Scientist: The starting design is a nanobody with this sequence: QVQLVETGGGLVQPGGSLRLSCTASGFSFSSHFMYWVRQAPGKGLEWLSEIYPGSDRSSYADSVKGRFTISRDNAKNTLYLQMNSLQPDDTAVYFCAKLLVGLTIEDIGSAYWGQGTQVTVSS

Its target is a chromo domain-containing protein from Aphanomyces astaci: MLKVKSIAGHKLVPDVKDFMLEVLWEGFEDIESSWEPLQKLMHECPAVVKNYVEGAKTASEGDALRKAMKRARAKN

Backbone model:
Amino acid sequence: MLKVKSIAGHKLVPDVKDFMLEVLWEGFEDIESSWEPLQKLMHECPAVVKNYVEGAKTASEGDALRKAMKRARAKN
Amino acid sequence: QVQLVETGGGLVQPGGSLRLSCTASGFSFSSHFMYWVRQAPGKGLEWLSEIYPGSDRSSYADSVKGRFTISRDNAKNTLYLQMNSLQPDDTAVYFCAKLLVGLTIEDIGSAYWGQGTQVTVSS
Repeated sequence: MLKVKSIAGHKLVPDVKDFMLEVLWEGFEDIESSWEPLQKLMHECPAVVKNYVEGAKTASEGDALRKAMKRARAKN
Repeated sequence: QVQLVETGGGLVQPGGSLRLSCTASGFSFSSHFMYWVRQAPGKGLEWLSEIYPGSDRSSYADSVKGRFTISRDNAKNTLYLQMNSLQPDDTAVYFCAKLLVGLTIEDIGSAYWGQGTQVTVSS
């Protein structure tokens, strides 16, 4: 997997209580972004996901993001 | 540069069907949410449908649910909207759209759009 520079946004996947995260890639311009499942990113680069989730500004989705991150962490 | 080109619009009788296509270039199509929106004469933008990266999950506005189906062919960088049971109230210019980085559906007015394709439903 390419190295992740940062997470630019998130979107809830309602049926499975998971998220898609908008990923900016190290060494690429922002237009080369992609949306990736939070579970995949927790497996491959958990630190950047944790940083984003802890910095999230929307109170209502901030709790859901944290729970989704914890579920992904538990799935070794 | 992002390009989105809608085709497939036209004149159709009430109850009829049309399939719209949108060809995309300048970004990683398969890795992005894609949207259909429309603008009826004298009205604002109306969000219609959303398709997730990977093509298997979608959502719809209540006004089109059950009648419209969004789909994508990632190998052809093409988004589709199958429209069935068309009614005069469906008359509009239809646009496919991609959100700007860091924005949400509430910012769809600032998204990348095509030039649109006219759909006219009239007897």

Numbering each chain sequentially, how does the nanobody sit?

Colleague: Every structure and outcome here is computed, not measured. CDR1 lies against a target strand, with binder Ser31 making a backbone-to-backbone hydrogen bond to target Trp35. Binder Phe33, Tyr52 and Pro53 surround target Met20, while binder Glu50 and Arg57 form salt bridges with target Lys11 and Asp15, respectively. CDR3 reaches target Glu22, Asp30 and Ile31.

Scientist: The first candidate is Ser28Asn+Leu100Arg. Ser28 in CDR1 grazes target Ser33, and Leu100 in CDR3 has no consistent contact. What happens?

Colleague: The modelled interface improves greatly, making this the baseline. Asn28 still grazes target Ser33, and Arg100 brushes target Glu22. Binder His32 trades a hydrogen bond to target Ser33 for packing, while Pro53 gains target Trp35 and Val101 gains target Leu24. Arginine may suit the acidic surroundings, but neither mutation can be credited alone.

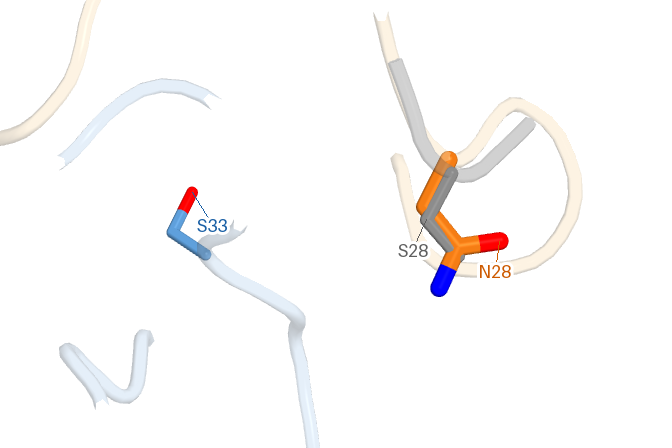
Ser28Asn beside target Ser33, with the old side chain gray, the new one orange and the target blue. Each close-up shows one of several predicted models, with close polar atoms joined by dashes; the text counts only contacts that most of the models share.

Scientist: What about Pro53Tyr+Gly102Ala? Pro53 in CDR2 rests against target Met20 and Trp35, and the Gly102 backbone in CDR3 hydrogen-bonds to target Glu22.

Colleague: A large predicted loss. No reliable binding pose emerges. Either larger side chain might crowd the interface.

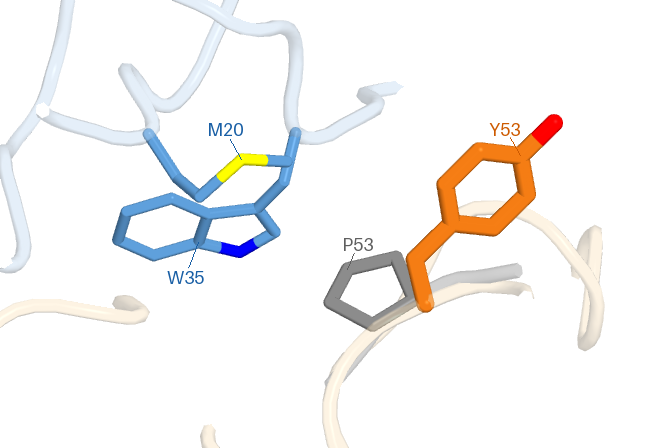
Pro53Tyr laid onto the earlier pose, with target Met20 and Trp35.

Scientist: And Pro53Leu, against those same two target residues?

Colleague: It is expected to hurt considerably. Leucine touches both, though binder His32 stops packing against target Ser33. The contacts explain little; proline's compact, rigid ring may hold the loop in shape.

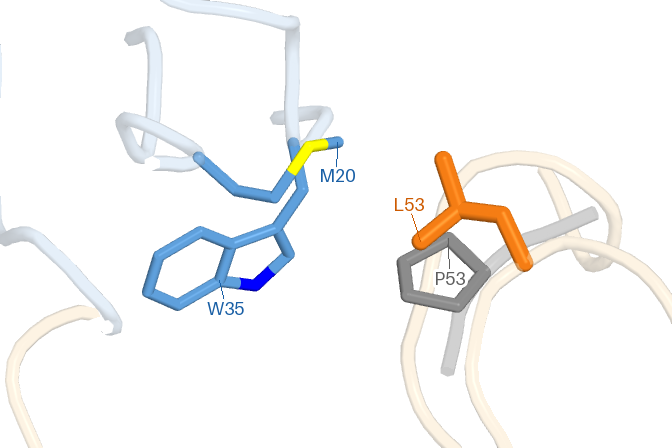
Pro53Leu with target Met20 and Trp35.

Scientist: Binder Tyr35, in CDR1, lightly touches target Lys11. What does Tyr35Phe do?

Colleague: The modelled interface deteriorates. Phe35 has no stable contact, binder His32 loses its packing on target Ser33, and Pro53 loses target Trp35. The hydroxyl may help position the neighbouring residues.

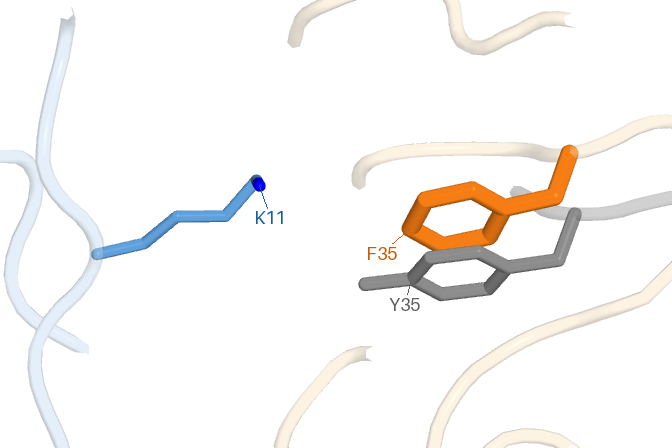
Tyr35Phe with target Lys11.

Scientist: How does Pro53Tyr fare alone, where proline meets target Met20 and Trp35?

Colleague: It is expected to reduce affinity sharply. The nanobody cannot be placed confidently, even with Gly102 intact. As with leucine, added bulk or lost rigidity may be responsible.

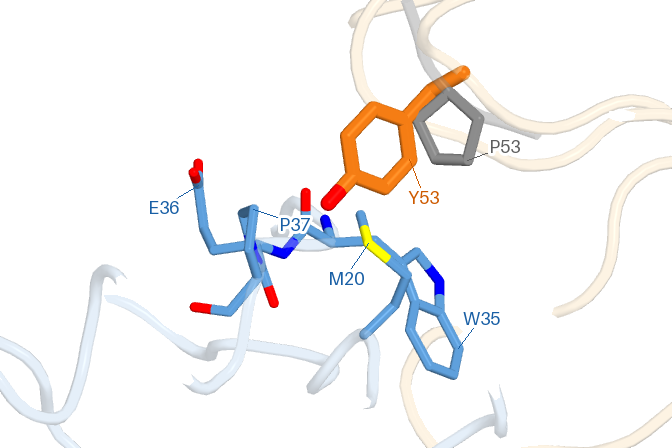
Pro53Tyr laid onto the earlier pose, with target Met20, Trp35, Glu36 and Pro37.

Scientist: Phe33 in CDR1 sits against target Lys11, Met20 and Trp35. What about Phe33Tyr?

Colleague: The predicted loss is large, with no dependable pose. The added hydroxyl probably fits poorly in a snug, largely nonpolar site.

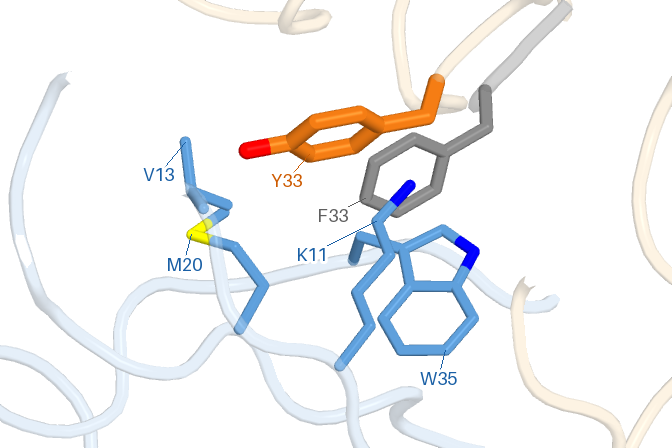
Phe33Tyr with target Lys11, Val13, Met20 and Trp35.

Scientist: And His32Asn? This CDR1 histidine hydrogen-bonds to the backbone of target Ser33 and leans on target Ser33 and Trp35.

Colleague: That is expected to help, and it joins the baseline. Asn32 keeps the hydrogen bond without the packing, and binder Pro53 loses target Trp35. Lost contacts don't explain a gain, but a smaller polar residue may make that bond with less strain.

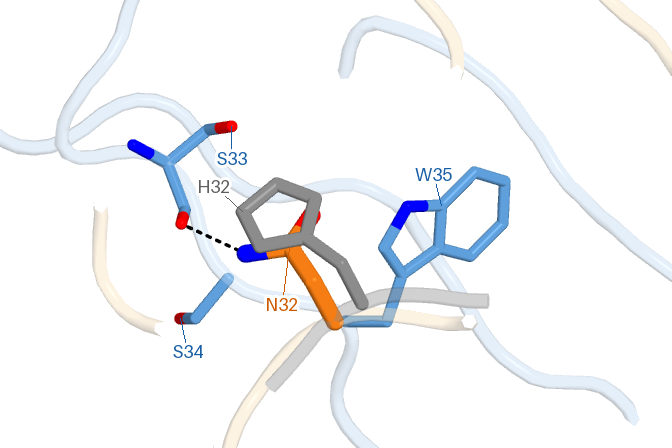
His32Asn with target Ser33, Ser34 and Trp35.

Scientist: Next is Phe33Tyr+Tyr52Gly. Phe33 contacts target Lys11, Met20 and Trp35, while Tyr52 in CDR2 covers target Val13 and Met20.

Colleague: The modelled interface deteriorates badly, leaving the pose uncertain. Phe33Tyr did that alone, so the cost of removing the Tyr52 ring is unclear.

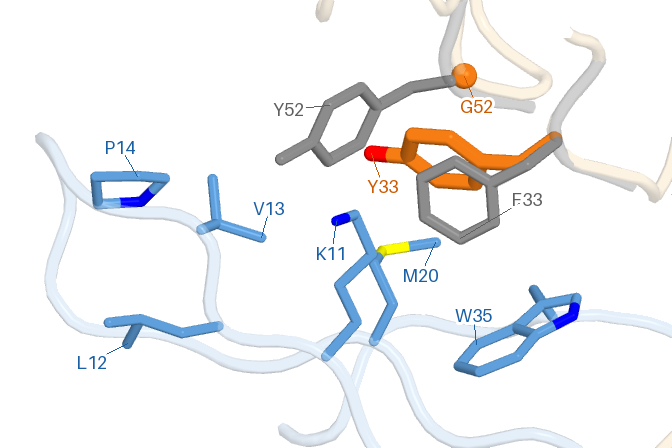
Phe33Tyr+Tyr52Gly laid onto the earlier pose, with target residues including Lys11, Val13, Met20 and Trp35.

Scientist: Phe27 in CDR1 lies against target Ile31. What comes of Phe27Pro?

Colleague: A predicted loss. Proline touches target Ile31 and Glu32, and binder Asn28 gains hydrogen bonds to the backbone of target Glu32 and Ser33, but binder Tyr112 loses target Ile31. Proline may reshape the loop at a cost those bonds cannot repay.

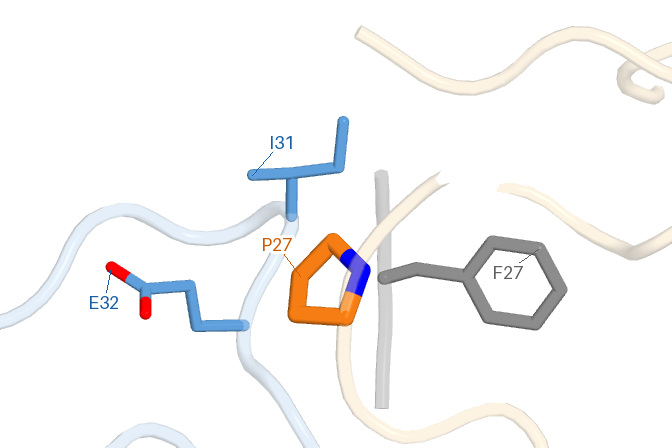
Phe27Pro with target Ile31 and Glu32.

Scientist: What about Ser31Gly in CDR1? Serine packs against target Ser34, besides its backbone bond to target Trp35.

Colleague: It is expected to enhance affinity and is carried forward. Glycine keeps the bond and gives up the packing. Its flexibility may let the two backbones pair more comfortably.

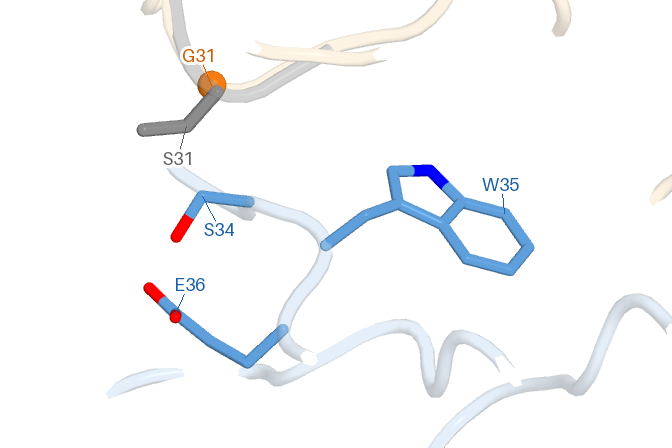
Ser31Gly with target Ser34, Trp35 and Glu36.

Scientist: Binder Asn28 now skims the target from Ile31 through Ser34. How does Asn28Tyr compare?

Colleague: The prediction is essentially unchanged, so Asn28 stays. Tyrosine settles against target Ser34, perhaps too peripherally to matter.

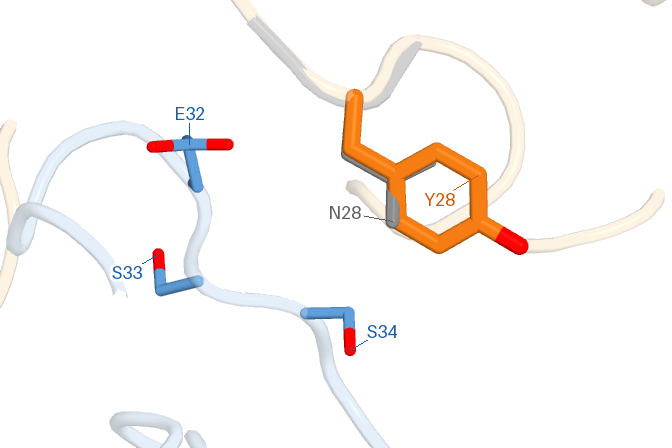
Asn28Tyr with target Glu32, Ser33 and Ser34.

Scientist: And Gly31Ile+Phe33Gln? Gly31 bonds to the backbone of target Trp35, and Phe33 meets target Lys11, Met20 and Trp35.

Colleague: This candidate is expected to hurt severely. It has no trustworthy pose. Isoleucine could obstruct backbone pairing and glutamine could weaken nonpolar packing, but their effects cannot be separated.

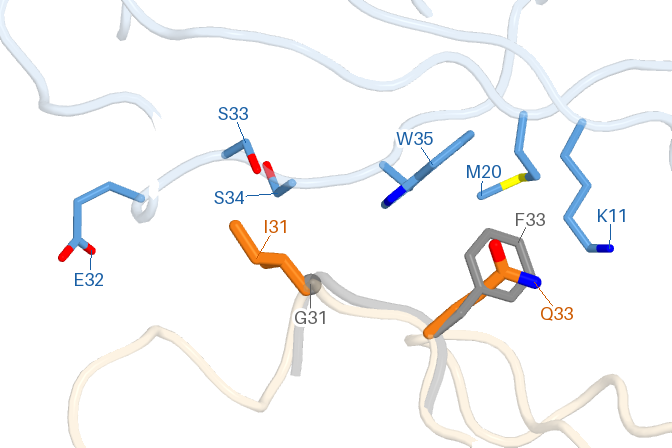
Gly31Ile+Phe33Gln laid onto the earlier pose, with target Lys11, Met20 and Glu32 through Trp35.

Scientist: What does Phe27Ile do, where the ring touches target Ile31?

Colleague: The modelled interface holds about level, and the baseline stands. Isoleucine keeps that contact, and binder Val101 picks up target Leu24. A hydrophobic side chain without proline's backbone constraint seems sufficient.

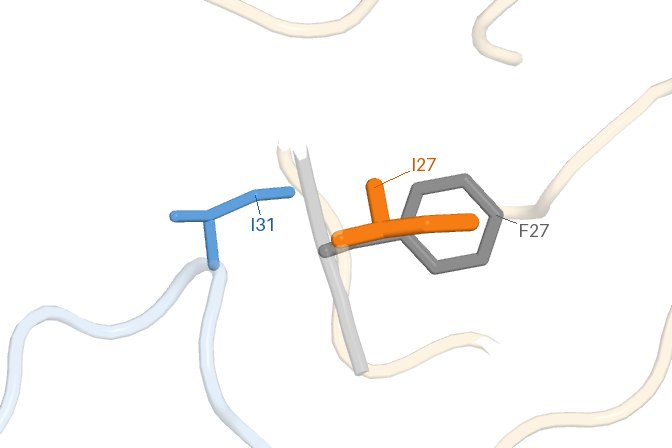
Phe27Ile with target Ile31.

Scientist: Tyr112 in CDR3 also rests on target Ile31. What about Tyr112Trp?

Colleague: There is no clear predicted change, so tyrosine remains. Tryptophan only brushes that residue, suggesting some latitude in this contact.

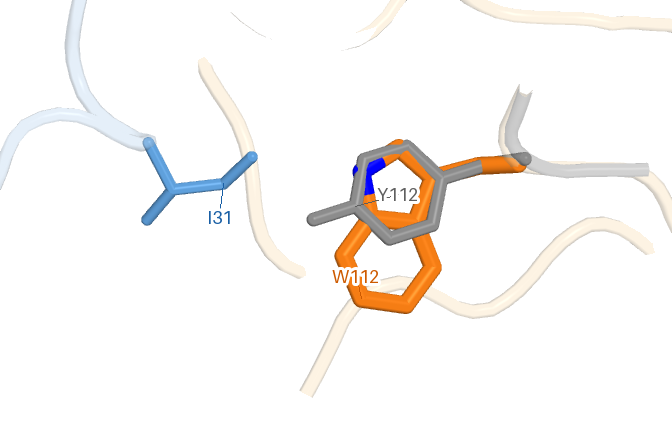
Tyr112Trp with target Ile31.

Scientist: And Asn28Arg, given asparagine's faint contacts with target Ile31 through Ser34?

Colleague: Expected affinity is about the same, and the baseline is kept. Arginine packs against target Glu32, hydrogen-bonds to its backbone and forms a salt bridge with it. The cost of desolvating and ordering a long, charged side chain may cancel the benefit.

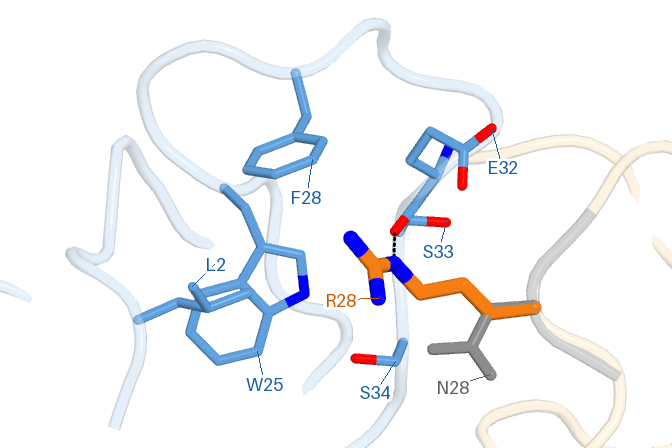
Asn28Arg with target residues including Glu32, Ser33 and Ser34.

Scientist: What about Val101Phe+Tyr112Phe in CDR3? Val101 touches target Glu22 and Asp30, and Tyr112 touches target Ile31.

Colleague: The pair is expected to reduce affinity. Phe101 keeps valine's contacts and adds target Ala8, Leu24 and Ser33. Phe112 retains target Ile31, and binder Tyr52 gains a hydrogen bond to the backbone of target Leu12. The contacts don't explain the loss; a bulky ring beside acidic groups or the missing hydroxyl might.

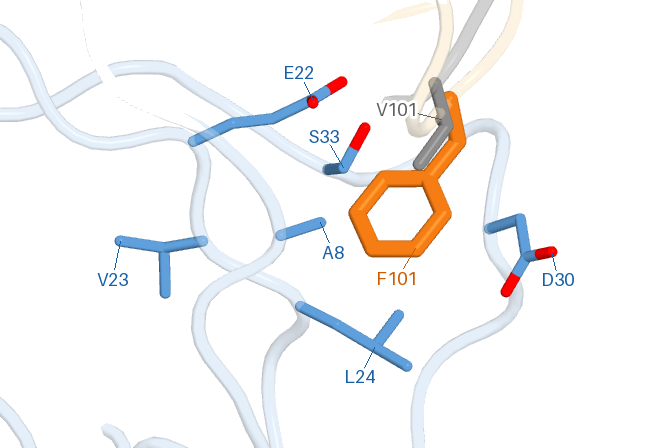
Val101Phe with target residues including Ala8, Glu22, Leu24, Asp30 and Ser33.

Scientist: Which candidate is best overall?

Colleague: Ser28Asn+Ser31Gly+His32Asn+Leu100Arg, a large predicted gain over the start, with a confidently modelled interface: QVQLVETGGGLVQPGGSLRLSCTASGFNFSGNFMYWVRQAPGKGLEWLSEIYPGSDRSSYADSVKGRFTISRDNAKNTLYLQMNSLQPDDTAVYFCAKLRVGLTIEDIGSAYWGQGTQVTVSS

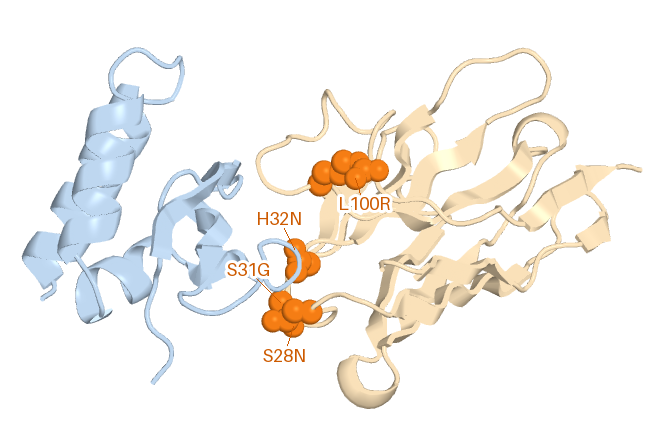
The whole final complex, with the target pale blue, the binder pale orange and side chains that differ from the start as orange spheres.

Scientist: So what does this target want from a binder?

Colleague: The predictions favor a close nonpolar fit around target Met20 and Trp35, supplied by binder Phe33 and Pro53, with Tyr52 alongside. Along the backbone of target Ser33 to Trp35, they favor glycine at binder position 31 and a small, polar asparagine at 32.

The best model also pairs binder Glu50 with target Lys11, and the Gly102 backbone with target Glu22, though neither is varied alone. Arg100 may complement that acidic patch, but its predicted gain comes jointly with Asn28. Binder Val2, Phe27 and Tyr112 cover target Ile31, where there is more freedom: binder position 27 accepts isoleucine, 112 accepts tryptophan, and nearby 28 accepts tyrosine or arginine.

On the binder, the predictions argue against larger residues at 53, adding a hydroxyl at 33, removing one at 35, proline at 27, and phenylalanines at 101 and 112 together. They favor preserving the nonpolar core and backbone hydrogen bonds over simply adding contacts.